# Nanobody design against a TIGR02449 family protein

Target, a TIGR02449 family protein from Enterococcaceae: MSRYELTELLSAKKSLESTLRKIEQAVLSLEEKQKNGKNLKSQITLSKERIKALTLAVELINAEIKKVS

Starting nanobody, numbered sequentially rather than by an antibody scheme: EVQLVESGGGVVQPGGSLRLSCAASGFDFDKYNMHWVRQAPGKGPEWVSSILGIIDMTLYADSVKGRFTISRDNSKNTLYLQMNSLRPEDTALYYCARTRGGDSSDEIASGGADYSSQGTLVTVSS

Here is the predicted structure of the unmutated complex.
Amino acid sequence: MSRYELTELLSAKKSLESTLRKIEQAVLSLEEKQKNGKNLKSQITLSKERIKALTLAVELINAEIKKVS
Amino acid sequence: EVQLVESGGGVVQPGGSLRLSCAASGFDFDKYNMHWVRQAPGKGPEWVSSILGIIDMTLYADSVKGRFTISRDNSKNTLYLQMNSLRPEDTALYYCARTRGGDSSDEIASGGADYSSQGTLVTVSS
């Protein structure tokens, strides 16, 4: 049983997926810059942790969506 | 140019194991998200498992958690699905799929992947 409205779940999922795509692209860019000698290890690590958190959030929202569909 | 070729399907008894492989070519394998999807006879596609390219994170459908393990070998550009404790309801055509990012399991099952393989049949039966 879901405590959430479907439209709110769909909207949140869309927002998080957009953010996730942006951070994933940022990590690819940072990794390319690091190959060229820049020290970006902490920025890359932080961004990867955020990708992990957002991925989990999206899948939790998907599970809630299945309850109301 | 992008190719995904799966193998390892077959007939197995309940409780048995199979390992599926998906050989990838024509793209930068470790930068894409990879997925397994299955389609049982007469049913729609069901997302099974994902491995995210950038962060190497794995995700599983509730129906397969604890029994299936997704992995990849970036040196061989190959995606794997180790399937243990197989049940008759695991009988399906299994295929691998690629996405760029921002994925969710329901989008992958509904045709959101940019490339998919043709599939290898897994039959779990006495």

All structures and mutation effects were inferred from computational predictions, not measured.

## 1. M57Q

Binder Met57 lay against target Lys52, Thr55 and Leu56. M57Q gave a worse predicted binder, so the starting design remained the baseline. The variant could not be placed reliably on the target. Glutamine is similar in length to methionine, but its polar amide probably suited this packing site less well.

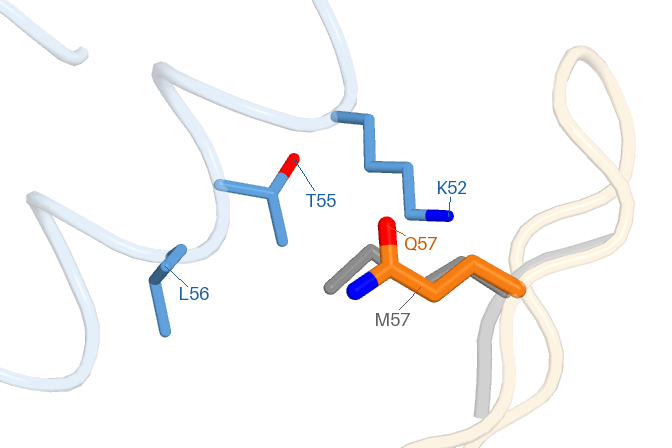
M57Q with target Lys52, Thr55 and Leu56, showing the old side chain in gray, the new one in orange and target residues in blue. In every panel, a dashed line is a polar contact in that particular model; the description keeps to bonds found in a majority of the models.

## 2. M57K

M57K put a positive charge where the same methionine met target Lys52, Thr55 and Leu56. It was predicted to hurt binding and was dropped. No dependable pose emerged. Lost hydrophobic packing or repulsion from target Lys52 may have been responsible.

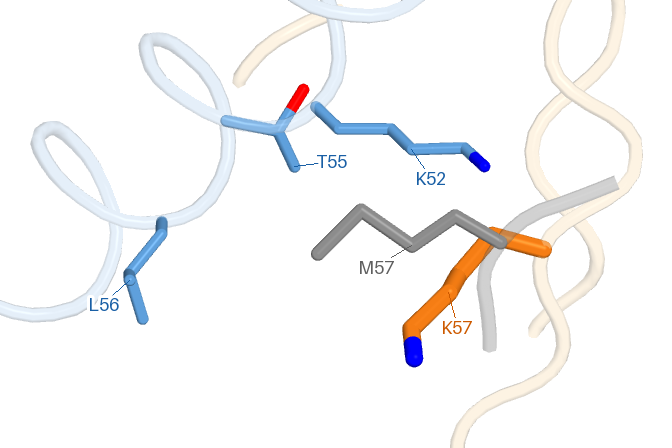
M57K with target Lys52, Thr55 and Leu56.

## 3. K31D

K31D reversed the charge of binder Lys31, which sat near the similarly charged target Lys35. The variant was expected to bind less avidly than the baseline and was not kept. Its placement was uncertain, leaving no contacts to explain why removing an apparent repulsion did not help.

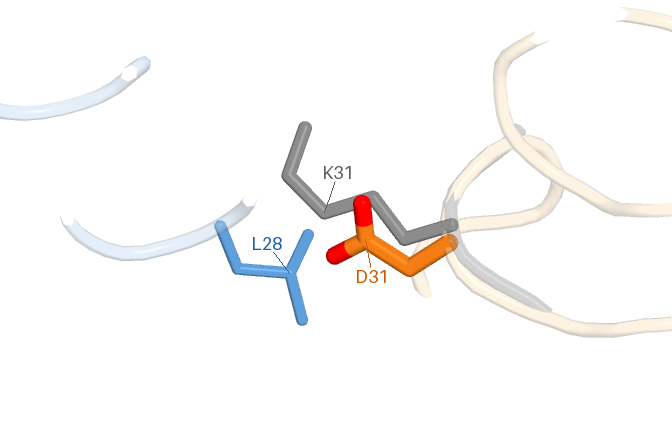
K31D laid onto the earlier design's pose, with target Leu28.

## 4. L52N+M57L

Binder Leu52 rested on target Thr55, and binder Met57 on target Lys52, Thr55 and Leu56. Grafting L52N+M57L onto the baseline greatly improved its predicted grip, and this variant became the baseline.

The new Asn52 only grazed target Glu24, Ile51 and Thr55, while Leu57 retained the packing against target Lys52 and Thr55. Elsewhere, binder Asn33 gained a hydrogen bond to target Glu24, and binder Ile54 settled against target Ile51. Leucine plausibly preserved the nonpolar character that glutamine and lysine lacked, and asparagine may have fitted better beside the acidic Glu24. Neither mutation was tested alone, so the gain belonged to the pair.

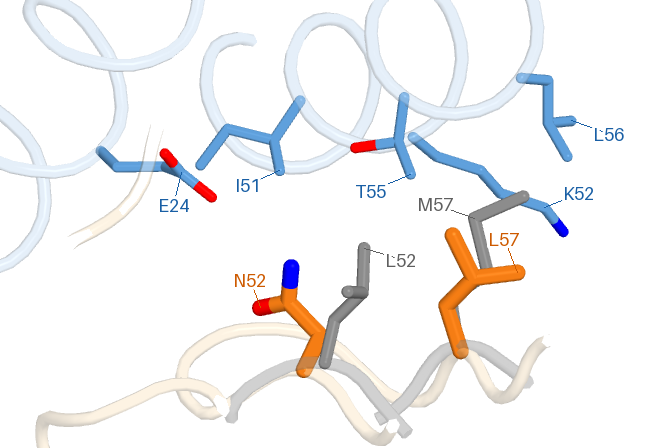
L52N+M57L with target Glu24, Ile51, Lys52, Thr55 and Leu56.

## 5. N52L+D56G

N52L+D56G restored leucine where binder Asn52 brushed target Glu24, Ile51 and Thr55, and removed the side chain of binder Asp56, which had no lasting target contact. Predicted affinity fell sharply, and the baseline stood. The variant found no reliable pose. The returning leucine, a more flexible backbone at position 56, or both could have been the cause.

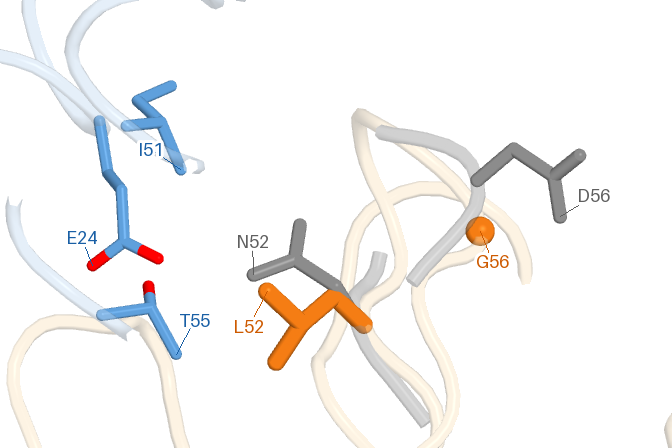
N52L+D56G with target Glu24, Ile51 and Thr55.

## 6. G101L

Binder Gly101, in the third antigen-binding loop, lightly touched target Arg21 and Glu24. G101L produced a far worse predicted binder and was discarded. The complex could not be modelled with confidence. Glycine needs little room and allows backbone angles that leucine disfavors, so the mutation may have distorted the loop.

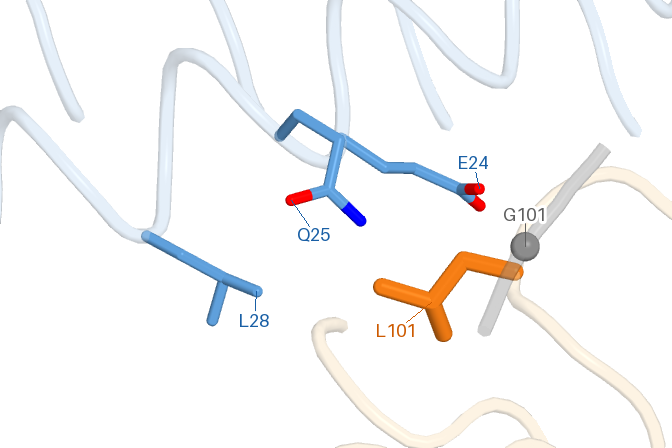
G101L with target Glu24, Gln25 and Leu28.

## 7. N33H

N33H replaced the binder asparagine that hydrogen-bonded to target Glu24. In the prediction it hurt binding, so Asn33 stayed.

Histidine kept the hydrogen bond, and binder Asp103 gained a salt bridge to target Arg21. However, binder Ile54 lost its packing against target Lys48 and Ile51. The larger ring may have shifted the binder, giving up packing worth more than the new charge pair.

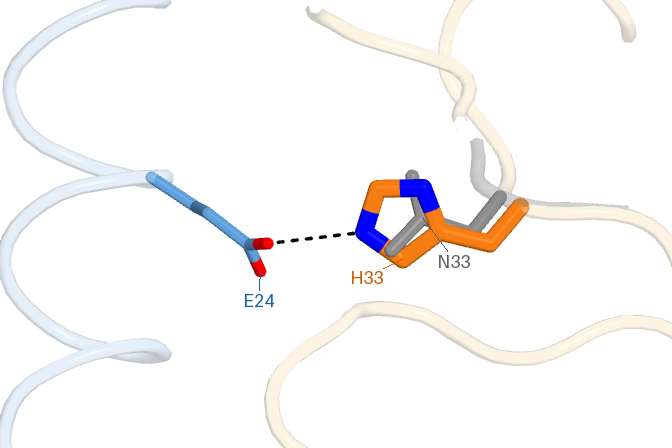
N33H with target Glu24.

## 8. D103T

Binder Asp103 made only glancing contact with target Glu17, Leu20 and Val58. The D103T variant was predicted to bind less avidly than the baseline and was set aside. Thr103 had no persistent target contact, and binder Asn33 lost its hydrogen bond to target Glu24. This suggested that aspartate supported the interface indirectly, perhaps by shaping the loop.

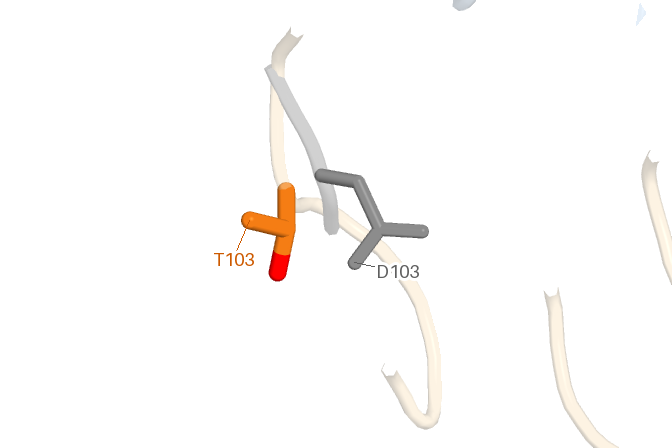
D103T, with no target residue close enough to be drawn.

## 9. D103V

D103V placed a nonpolar side chain where binder Asp103 skimmed target Glu17, Leu20 and Val58. It loosened the modelled grip and was not carried forward.

Valine did not engage the target steadily. The bond from binder Asn33 to target Glu24 disappeared again, as did the packing of binder Ile54 against target Ile51. Threonine and valine are both uncharged and branched near the backbone, and either feature could have unsettled the loop.

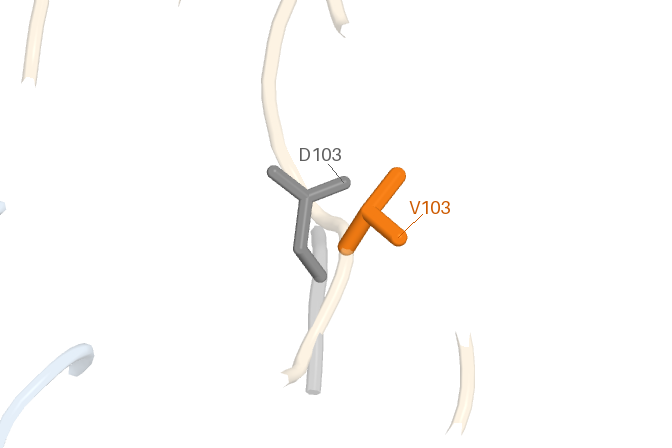
D103V, with no target residue near enough to show.

## 10. S110T

S110T added a methyl group to binder Ser110, which had no stable contact with the target. Predicted affinity increased, and the mutation joined L52N+M57L in the baseline.

Thr110 made no steady contact either. Instead, binder Ser104 gained packing against target Glu17 and a hydrogen bond to target Asn62, while binder Glu107 formed a salt bridge with target Lys13. Threonine may have steadied the loop in a shape that presented these residues better.

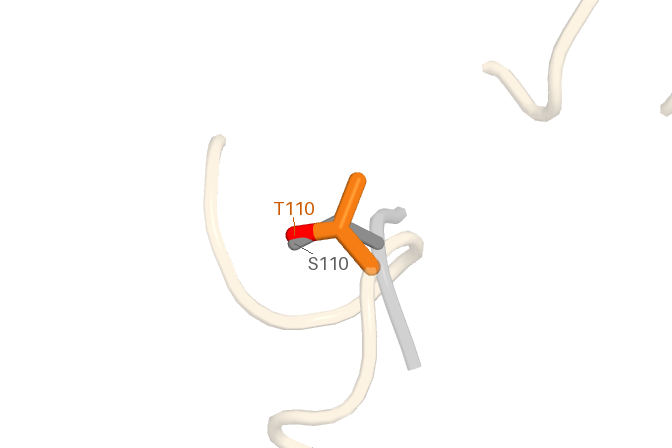
S110T, with no target residue within drawing range.

## 11. G101L+E107S

Binder Gly101 grazed target Arg21 and Glu24, while binder Glu107 paired with target Lys13 but also lay near the acidic target Glu17. G101L+E107S gave a far worse predicted binder, and neither mutation was kept.

Leu101 packed against target Glu24 and Leu28, and Ser107 had no consistent partner. Binder Asn52 gained a hydrogen bond to target Glu24, and binder Leu59 met target Glu59. However, binder Asn33 lost its bond to target Glu24, binder Arg100 its backbone hydrogen bond to target Gln25, and binder Leu57 its packing with target Lys52. The new contacts apparently could not repay these losses, although the mutations' effects were not separable here.

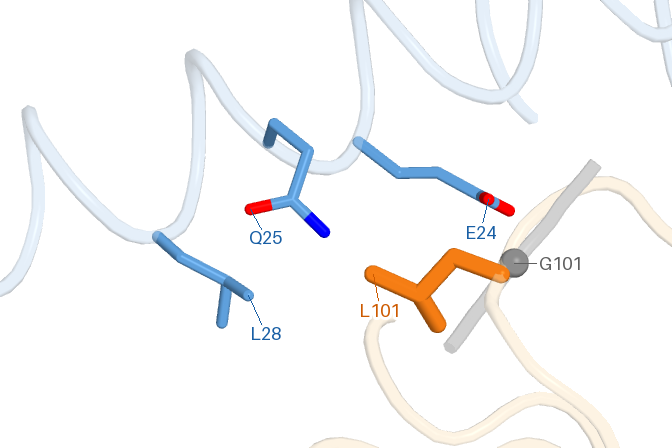
G101L from the double mutant, with target Glu24, Gln25 and Leu28.

## 12. G101L

Binding was evaluated for G101L alone on the Thr110 baseline, where the glycine still brushed target Arg21 and Glu24. It was predicted to hurt binding severely and was rejected. As in variant 6, no trustworthy pose emerged. Leucine was therefore enough for a large predicted loss even with binder Glu107 intact.

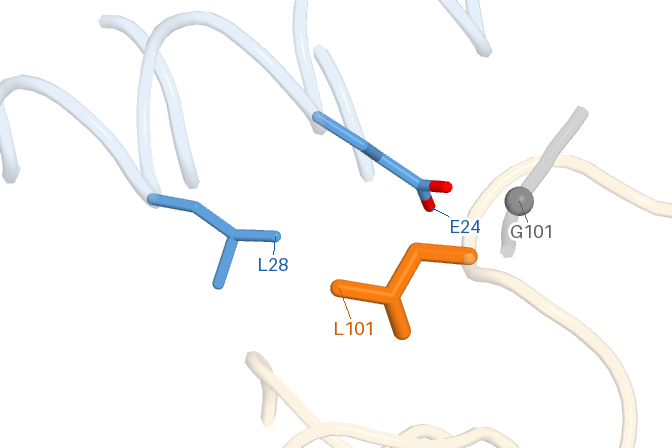
G101L with target Glu24 and Leu28.

## 13. G101L+D103T

G101L+D103T changed lightly engaged binder residues: Gly101, by target Arg21 and Glu24, and Asp103, by target Leu20 and Val58. The variant was expected to bind far less avidly than the baseline, which was retained.

Leu101 rested on target Glu24 and binder Leu59 on target Glu59, while Thr103 found no steady partner. Binder Asn33 and Arg100 lost their hydrogen bonds to target Glu24 and Gln25, respectively, and binder Ser104 no longer packed against target Glu17. Either mutation could have displaced the loop.

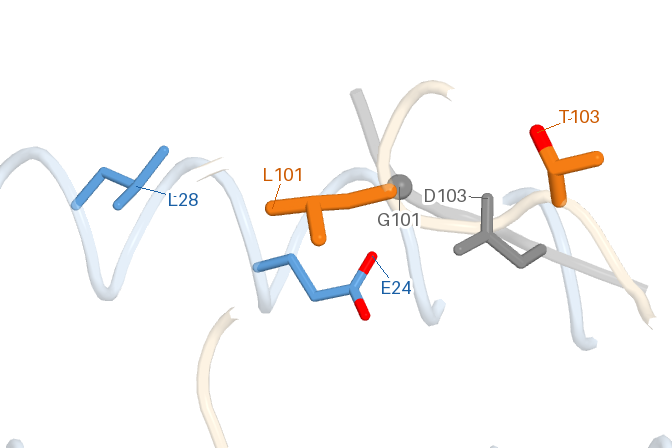
G101L+D103T with target Glu24 and Leu28.

## 14. D103T

D103T alone replaced the aspartate that now skimmed target Leu20 and Val58. Grafting it onto the Thr110 baseline greatly loosened the predicted grip, so Asp103 stayed.

Threonine again made no lasting contact. Binder Asp106 gained a hydrogen bond to target Asn62, but binder Asn33, Arg100 and Ser104 lost the same contacts as in variant 13. Those losses thus did not require Leu101, which supported a structural role for Asp103.

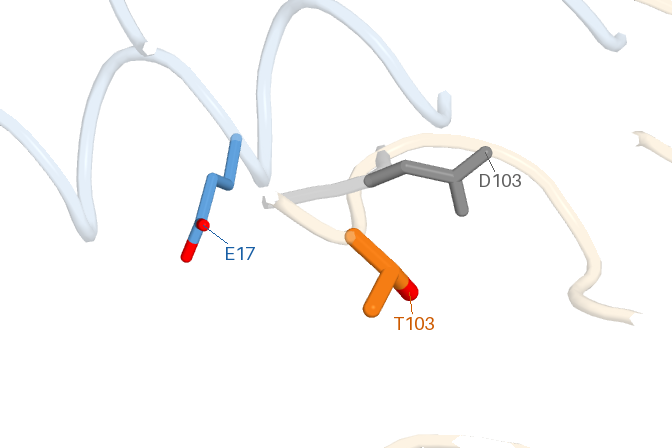
D103T with target Glu17.

## 15. E107S

E107S removed the binder charge that attracted target Lys13 and lay close to the like-charged target Glu17. Computed affinity dropped steeply, leaving the baseline unchanged. Ser107 only brushed Glu17, and binder Ser104 lost its packing against that residue. The salt bridge was probably worth more than any relief from repulsion.

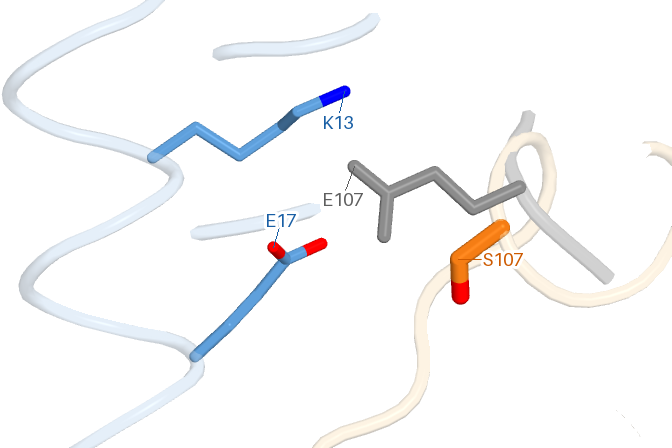
E107S with target Lys13 and Glu17.

## 16. D28T+G101L

Binder Asp28 had no regular target contact, and binder Gly101 lightly met target Arg21 and Glu24. D28T+G101L yielded a far worse predicted binder and was dropped.

Thr28 remained unengaged, Leu101 leaned on target Glu24, and binder Leu59 reached target Glu59. Binder Asn33, Arg100 and Ser104 repeated the losses of variant 13. G101L could have accounted for the result, so the effect of D28T remained unknown.

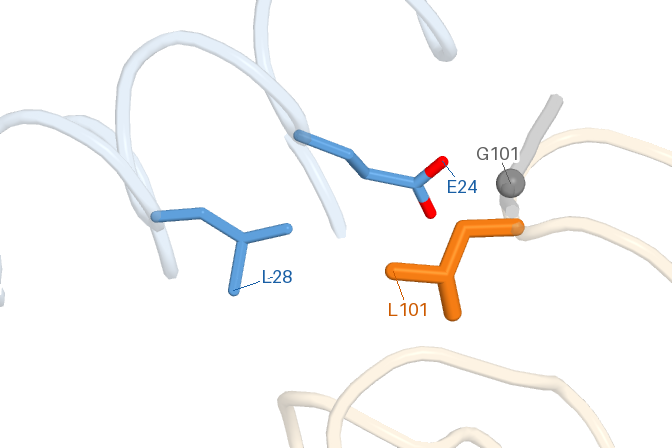
G101L from the double mutant, with target Glu24 and Leu28.

## 17. D56G+G101L

D56G+G101L changed binder Asp56, which lacked a steady target partner, and binder Gly101, which grazed target Arg21 and Glu24. The pair was predicted to hurt binding greatly and was not adopted.

Gly56 stayed unengaged, while Leu101 lay against target Glu24 and Leu28. Binder Asn52 bonded to target Glu24, and binder Leu59 packed against target Glu59. Binder Ser104 exchanged its hydrogen bond to target Asn62 for a backbone one to target Glu17. Binder Asn33 and Arg100 again lost their bonds to target Glu24 and Gln25. Leu101 was a plausible cause, and D56G was never isolated.

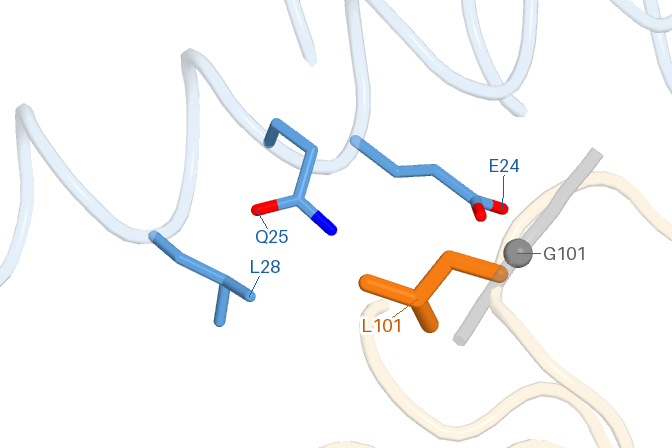
G101L from the double mutant, with target Glu24, Gln25 and Leu28.

## The resulting design and the target's preferences

The best design was variant 10, carrying L52N+M57L+S110T. It was predicted to bind far better than the start, with moderate confidence in the modelled interface.

Final sequence: EVQLVESGGGVVQPGGSLRLSCAASGFDFDKYNMHWVRQAPGKGPEWVSSINGIIDLTLYADSVKGRFTISRDNSKNTLYLQMNSLRPEDTALYYCARTRGGDSSDEIATGGADYSSQGTLVTVSS

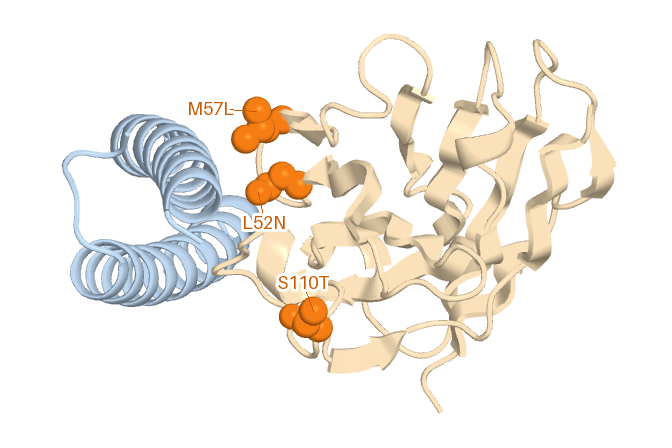
The final complex, with the target in pale blue, the binder in pale orange and side chains that differ from the start as orange spheres.

The predictions favored nonpolar side chains at binder positions 54, 55 and 57, lying against the target's helices. Ile54 covered target Glu24, Val27, Leu28, Lys48 and Ile51; Ile55 met target Lys48, Ile51 and Lys52; and Leu57 rested on target Lys52 and Thr55. Leu57 was favored together with the polar Asn52. Binder Lys31 supplied a long, positive side chain that packed against target Leu28 and paired with target Glu32.

They also favored an intact polar network. Binder Asn33 hydrogen-bonded to target Glu24, while binder Arg100 and Gly102 made backbone hydrogen bonds with target Gln25 and Glu24, respectively. Small hydroxyl side chains suited binder positions 104 and 105, with Ser104 bonding to target Glu17 and Asn62, and Ser105 to target Glu59 and Asn62. The acidic binder residues Asp106 and Glu107 paired with target Lys13 despite the nearby Glu17. Binder Gly101, Asp103 and Thr110 touched the target little, but probably kept this loop in shape.

The predictions argued against glutamine or lysine at binder position 57, aspartate at 31, histidine at 33, leucine at 101, threonine or valine at 103, and serine at 107. They did not favor new contacts gained at the expense of the existing hydrogen bonds and packing.